Client: The target is a Facklamia protein containing a ribosomal protein eL8/eL30/eS12/Gadd45 domain, and the site spans helices and neighbouring loops and strands. The binder is an antibody Fv.

Target: MITKQKALNMLGLAQRASFLVSGDEQVEKSIKAGKVQLIVLAHDLSQNTQDRYERFAKQHHIELDQSFSREEISQALGKSRAICGLLNQGMAEKFLSYTIGEDDQMK

Starting design: VH: EVQLVESGGGLVQPGGSLRLSCAASGFSIRISTMSWVRQAPGKGLEWVASIYPYRGTIDYADSVKGRFTISADTSKNTAYLQMNSLRAEDTAVYYCARGFGQKLYFPLWGQGTLVTVSS VL: DIQMTQSPSSLSASVGDRVTITCRASQDIDNLLAWYQQKPGKAPKLLIYSASNLQSGVPSRFSGSGSGTDFTLTISSLQPEDFATYYCQQTYPPPLTFGQGTKVEIK

Co-folded model of the target and the binder:
Amino acid sequence: MITKQKALNMLGLAQRASFLVSGDEQVEKSIKAGKVQLIVLAHDLSQNTQDRYERFAKQHHIELDQSFSREEISQALGKSRAICGLLNQGMAEKFLSYTIGEDDQMK
Amino acid sequence: EVQLVESGGGLVQPGGSLRLSCAASGFSIRISTMSWVRQAPGKGLEWVASIYPYRGTIDYADSVKGRFTISADTSKNTAYLQMNSLRAEDTAVYYCARGFGQKLYFPLWGQGTLVTVSS
Amino acid sequence: DIQMTQSPSSLSASVGDRVTITCRASQDIDNLLAWYQQKPGKAPKLLIYSASNLQSGVPSRFSGSGSGTDFTLTISSLQPEDFATYYCQQTYPPPLTFGQGTKVEIK
């Protein structure tokens, strides 16, 4: 079973293990340092904000996931956040397997 | 267990063809950049080609454009390198290497397969 | 195309020595550089990514620094198992290019 809840639970796990950064400033700093393996960006942000992060992700060769709303990300992290970055490759890989999966909901 | 296993190397005459395979286990190649990197005997590393199946991105070194084709079969979790019009300077150990997502640095490498092109 | 020039081409050092290898890019590559170790008959092993980030499982005696065009790999206290050839790699844009290699020999 591939579910959005498993992906959201991974965000909470990554945060507790210190493999997640969140919020614009910390995510951008970590991207520039080459530490971010995956960006998770809310899909319900302004087009200008989405365009900026899509361009930034492309420039730094980081995959971008937009499967979740601001509310969903904030609930998973326990604080108001529209963006986070996963710093661990294994966790980022697992997260993407739930959102795009082999047999995901878009199939 | 996470690994890459190359196969398909061997001895071939100039102008001949070979198809290399890179079988992946323990992860999906769909969201991986799969690359071929070769090393001629006693020489350094030379990147050959990369494919990222999720976005459909393919890149080739100039030295192999038009002769080599990289491909992936995600259902078999295997990447391929079709090598045509082989030349003596293509003689090398061919490594398969994996980057996560769009990354073009390689935490995971196979053992390599030797391709010898000689008359 | 971006050319990567390593120096020295070879060096000899004693166990415990601090070893420095340099890599120069022909144009600004920001921090888009990786370092690899390769032992005879083996595949390369990733040491450093994004110029300064240590790969998981790599000993902390390895470190990387630099940005732009000039990069350095440092081994703070050389060990017998560090006898190998070291390569830098520019990681974007394609075509990807490697340095010529630096062979490190233990006295």

Consultant: All structures and changes in binding here are computed, and none has been checked by measurement. HC and LC mark the binder's heavy and light chains, each numbered sequentially; unmarked residues are the target's. Initially, the HC loops face His61, Glu63 and the helix from Gln89 to Ile100, while the LC meets Lys32 to Gly34 and His61.

Client: What happens with HC I31L + HC G101M + LC S52D?

Consultant: This round is predicted to stabilize the complex and becomes the working design. In CDR-H1, HC Leu31 keeps isoleucine's contact with Leu96 and adds Ile100. In CDR-H3, glycine had no lasting contact, whereas HC Met101 lies against Glu63, Ala92, Glu93 and Leu96. HC Arg55 gains a hydrogen bond to the Leu64 backbone. LC Asp52 stays off the target, and LC contacts with Gly34 fade. Covering more nonpolar helix surface probably helps, though no swap is isolated.

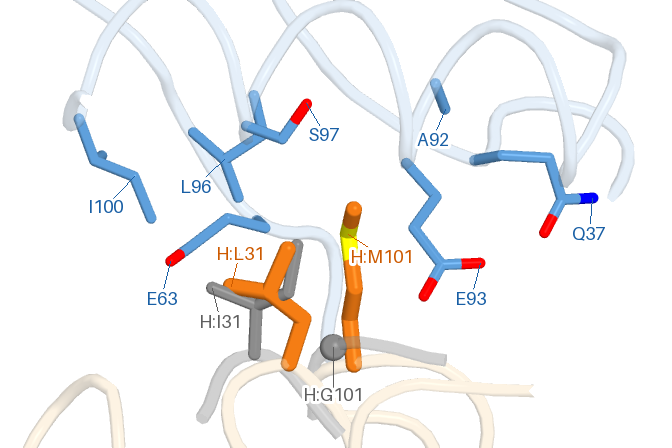
HC I31L + HC G101M near Glu63, Leu96 and Ile100, with old side chains gray, new ones orange and target residues blue. These views use one predicted model apiece and draw its polar contacts as dashes; a bond that most other predictions lack is treated as absent in the text.

Client: And HC G99S + HC Q102A?

Consultant: The design is more likely to bind, by the model, so both CDR-H3 swaps are kept. HC Ala102 still rests on His61 but gives up glutamine's hydrogen bond to Glu63. HC position 99 has no persistent contact either way. The contacts do not explain the gain.

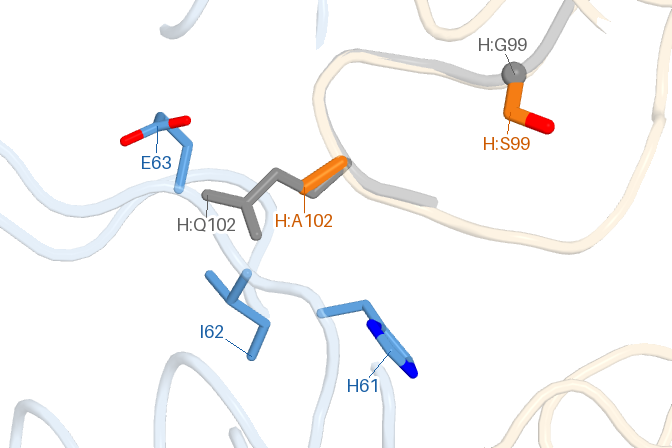
HC G99S + HC Q102A, shown with His61, Ile62 and Glu63.

Client: What about HC Y54D + HC F100A + LC S50T?

Consultant: They are predicted to destabilize the complex greatly and are dropped. HC Tyr54 in CDR-H2 lay against Glu63, Leu96 and Ile100, and HC Phe100 in CDR-H3 against Gln37, Gln89, Ala92 and Glu93. LC Ser50 only grazed Gly34. The variant cannot be placed reliably, so blaming the two missing rings is an inference.

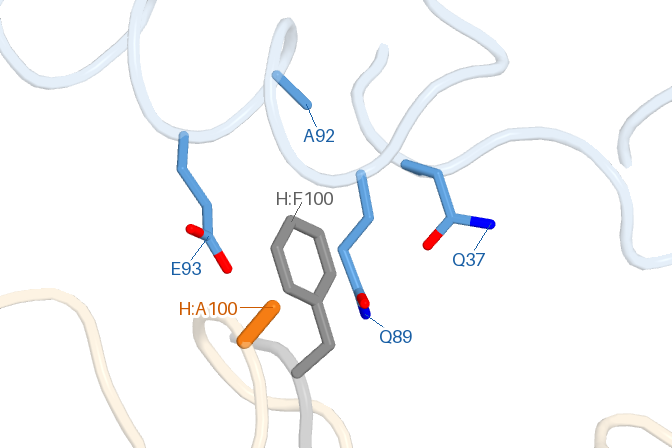
HC F100A with Gln37, Gln89, Ala92 and Glu93.

Client: How does HC Y54D + HC R98F + LC S50H fare?

Consultant: By the model, it is far less likely to bind, and the working design stands. HC Arg98 was in marginal contact with Glu93, as LC Ser50 was with Gly34. Again there is no dependable structure. The recurring aspartate would replace a packing ring with negative charge near Glu63, a plausible but unisolated cause.

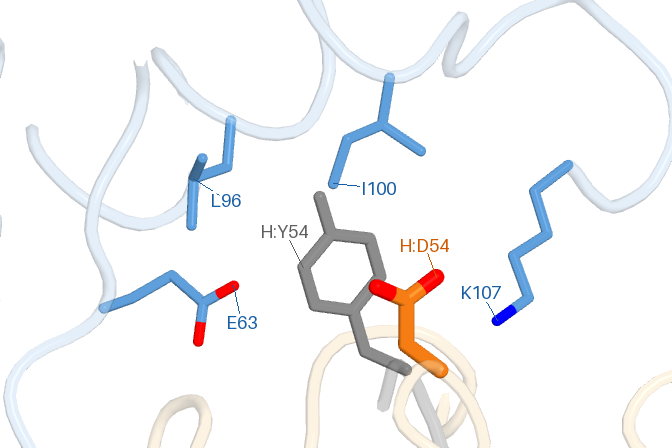
HC Y54D with Glu63, Leu96 and Ile100.

Client: What comes of HC P107Q + LC P93S?

Consultant: The pair is predicted to stabilize the complex and joins the working design. HC Pro107 made no steady contact, but glutamine's longer, polar side chain lets this CDR-H3 position hydrogen-bond to Gln89. LC position 93 brushes His61 before and after, and HC Tyr54 leaves Leu96. The new bond may account for the gain, although removing either proline could also alter its loop.

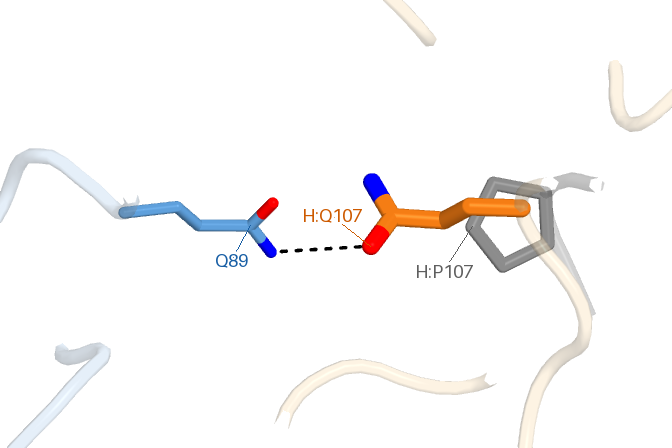
HC P107Q with Gln89.

Client: And HC R55Y + LC Y92T?

Consultant: Binding becomes less likely, by the model, so neither is kept. HC Arg55 in CDR-H2 formed a salt bridge with Glu63 and bonded to the Leu64 backbone. Tyrosine touches and hydrogen-bonds to Glu63, but lacks the charge and the Leu64 link. LC Thr92 preserves the bond from its backbone to His61, which points toward the lost arginine.

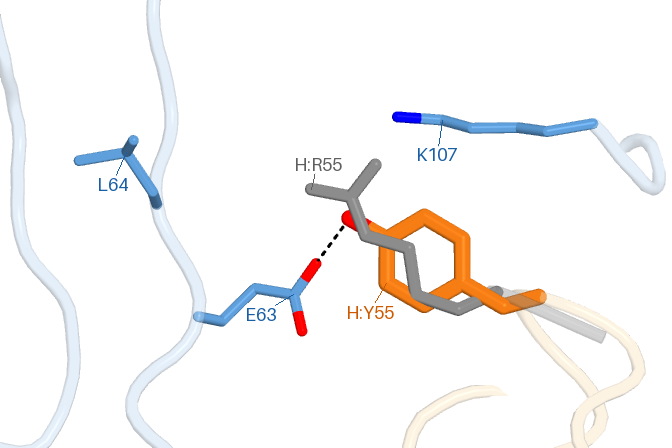
HC R55Y with Glu63 and Leu64.

Client: What does HC L31S + HC Y54L do?

Consultant: Predicted stability is about the same, and the working design stays. HC Ser31 only skims Leu96 and Ile100, where leucine packed. HC Leu54 keeps tyrosine's contact with Ile100 but not Glu63. Meanwhile HC Met101 picks up Ala92, and HC Lys103 forms a backbone-to-backbone hydrogen bond with His61, perhaps compensating.

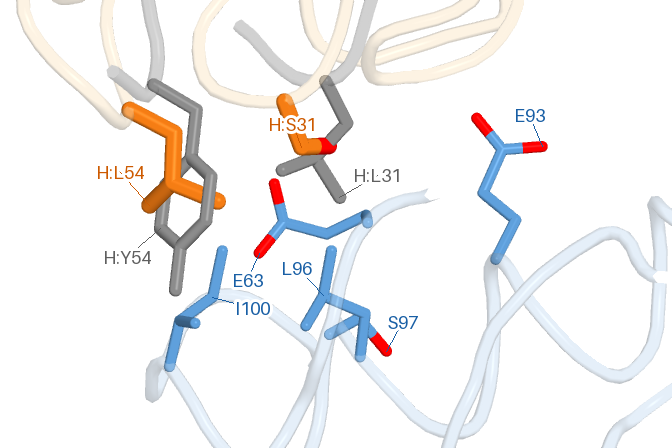
HC L31S + HC Y54L with Glu63, Leu96 and Ile100.

Client: How about HC R30L + HC T57D?

Consultant: The design is about as likely to bind, by the model, and the swaps are left out. HC Arg30 in CDR-H1 had a salt bridge with Glu102, while leucine merely brushes Ile100 and Gln105. HC position 57 remains away from the target. That salt bridge seems dispensable, possibly because water competes for the charges.

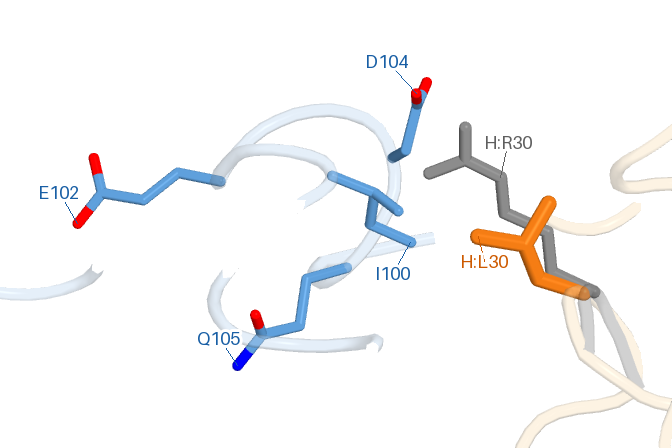
HC R30L with Ile100, Glu102 and Gln105.

Client: And HC L31I + HC Y52I?

Consultant: This round is predicted to destabilize the complex and is set aside. HC Tyr52 in CDR-H2 both leaned on Glu63 and hydrogen-bonded to it; isoleucine, shorter and without a hydroxyl, does neither. HC Ile31 keeps Leu96 but trades Ile100 for Glu93. HC Tyr54 also leaves Ile100, gaining a bond to Glu63, and HC Arg55 loses Leu64. Either swap could be responsible.

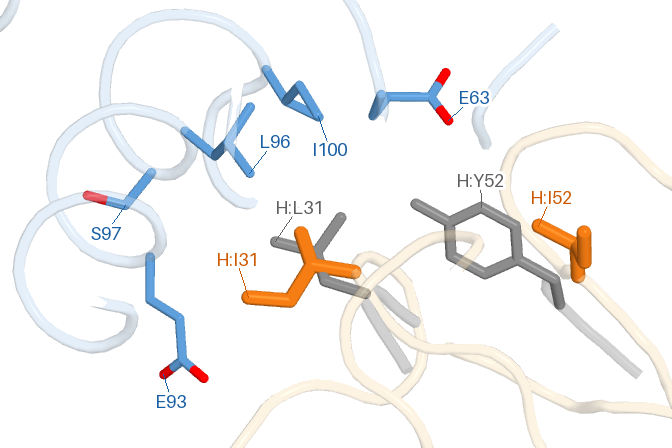
HC L31I + HC Y52I with Glu63, Glu93, Leu96 and Ile100.

Client: What follows from HC A102L + LC Y92S?

Consultant: Little changes in predicted stability, so the working design is retained. HC Leu102 settles against His61 and Glu63, which alanine hardly reached, while HC Tyr52 loses its packing on Glu63. LC Ser92 in CDR-L3 still bonds to His61 through its backbone, an interaction that needs no aromatic ring.

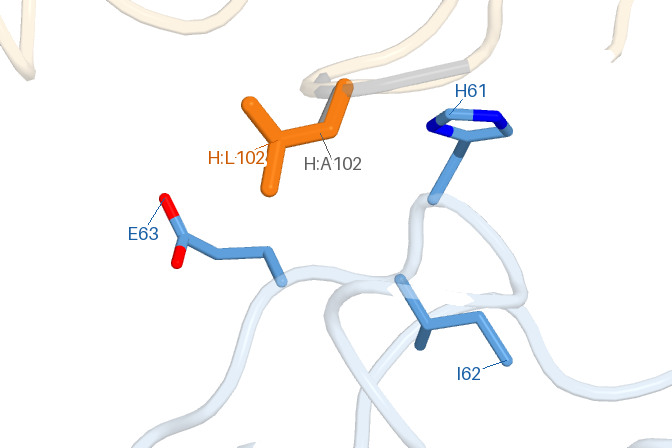
HC A102L with His61, Ile62 and Glu63.

Client: What about HC S28A + HC F100D?

Consultant: The model makes this variant far less likely to bind, and it is discarded. Of phenylalanine's four packing partners, HC Asp100 keeps only Gln89, and it brings negative charge close to Glu93. The bond from HC Gln107 to Gln89 also goes. HC Ala28 loses just a glancing contact with Glu93, so repulsion and lost packing at HC position 100 are the likelier causes.

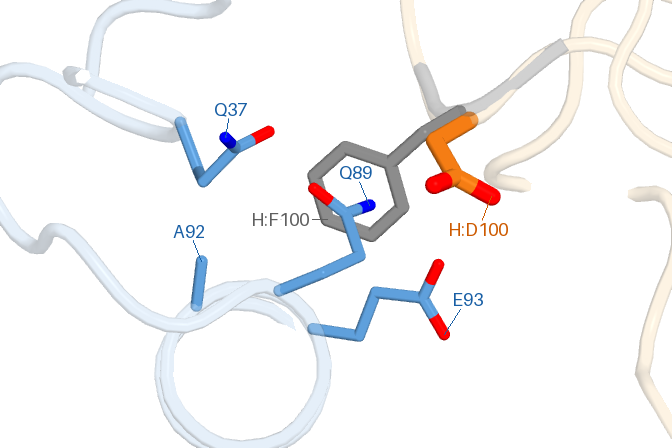
HC F100D with Gln37, Gln89, Ala92 and Glu93.

Client: And HC Y52R + HC F100Y?

Consultant: A large destabilization is predicted, and neither is adopted. HC Arg52 replaces tyrosine's hydrogen bond and packing on Glu63 with a salt bridge. HC Tyr100 holds Gln89 and Glu93 but loses Gln37 and Ala92, perhaps because its hydroxyl fits poorly. The bonds from HC Arg55 to Leu64 and HC Gln107 to Gln89 disappear. The new salt bridge and some extra packing elsewhere apparently cannot make up for this.

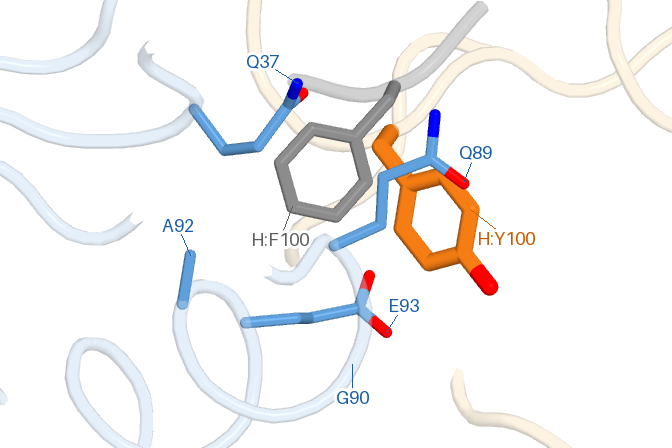
HC F100Y with Gln37, Gln89, Ala92 and Glu93.

Client: How does HC Y52T + HC F100L compare?

Consultant: It is much less likely to bind than the working design, by the model, and is dropped. HC Thr52 loses tyrosine's hold on Glu63. HC Leu100 touches Gln89 and Glu93 but misses Gln37 and Ala92, and the same bonds to Leu64 and Gln89 vanish. A branched side chain may be a poor substitute for the flat ring, though the two swaps cannot be separated.

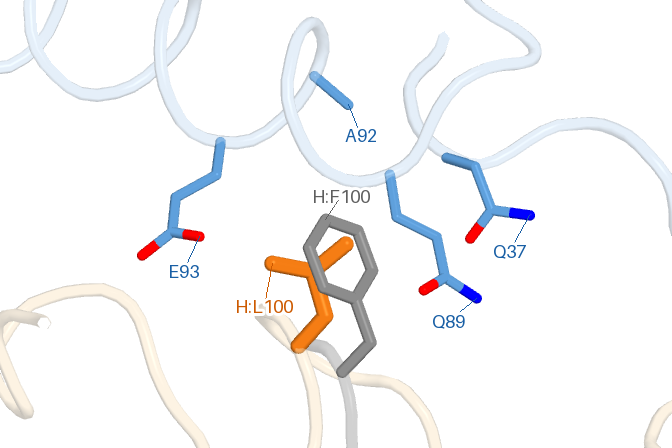
HC F100L with Gln37, Gln89, Ala92 and Glu93.

Client: What happens with HC Y54A + LC N53T?

Consultant: Together they are predicted to destabilize the complex, so the working design is unchanged. HC Ala54 scarcely reaches Ile100, where tyrosine covered both it and Glu63. In CDR-L2, LC Asn53 hydrogen-bonded to the Ala33 backbone and to Lys35, also resting on that lysine; threonine only grazes Ala33. HC Arg55 loses Leu64 too. Losses on either chain could matter.

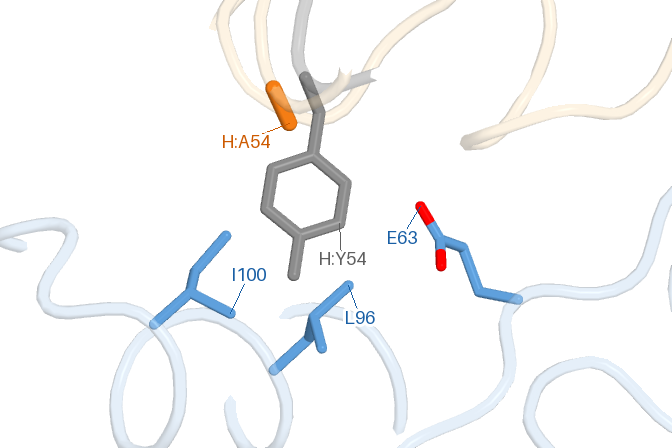
HC Y54A with Glu63, Leu96 and Ile100.

Client: And HC S28G + HC A102I?

Consultant: Binding is about equally likely, by the model, and the swaps are not carried forward. HC Ile102 lies against His61, Ile62 and Glu63, more than alanine managed, but HC Tyr54 slips off Glu63. HC position 28 skims Glu93 either way. As with leucine, bulk at HC position 102 seems to trade one contact for another.

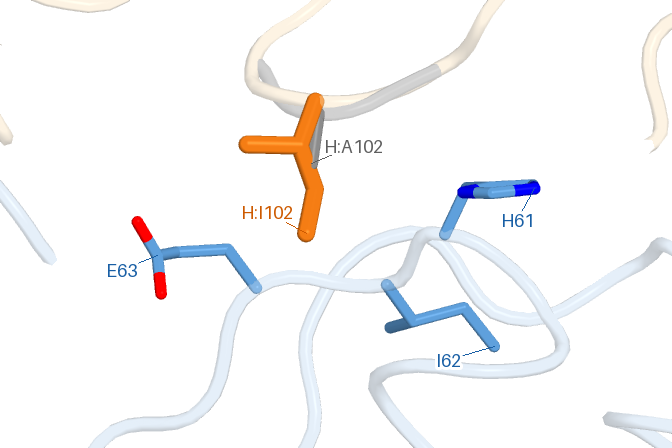
HC A102I with His61, Ile62 and Glu63.

Client: Which design comes out best overall?

Consultant: The one carrying HC I31L + HC G99S + HC G101M + HC Q102A + HC P107Q + LC S52D + LC P93S. By the model, it is far more likely to bind than the start, and its interface is predicted with confidence.

Final design: VH: EVQLVESGGGLVQPGGSLRLSCAASGFSIRLSTMSWVRQAPGKGLEWVASIYPYRGTIDYADSVKGRFTISADTSKNTAYLQMNSLRAEDTAVYYCARSFMAKLYFQLWGQGTLVTVSS VL: DIQMTQSPSSLSASVGDRVTITCRASQDIDNLLAWYQQKPGKAPKLLIYSADNLQSGVPSRFSGSGSGTDFTLTISSLQPEDFATYYCQQTYSPPLTFGQGTKVEIK

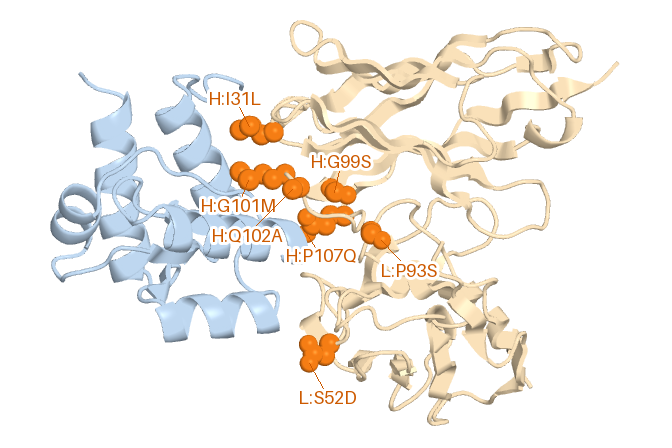
The final complex, with the target pale blue, the binder pale orange and side chains that differ from the start as orange spheres.

Client: So what does this target want from a binder?

Consultant: The swaps came in groups, so preferences at single positions are inferred. Along the helix, the predictions favor nonpolar packing from HC Phe100, HC Met101 and HC Leu31, plus a hydrogen bond from HC Gln107 to Gln89. Around Glu63, they favor the ring and hydroxyl of HC Tyr52 and the charge of HC Arg55, with tyrosine or leucine at HC position 54 to reach Ile100. They also favor keeping the amide of LC Asn53 beside Ala33 and Lys35. Alanine suffices at HC position 102, and HC position 30 appears tolerant.

The predictions argue against aspartate facing Glu63 or Glu93, against trimming the CDR-H2 tyrosines to small residues, and above all against replacing HC Phe100: every round that did so was strongly destabilizing in the model.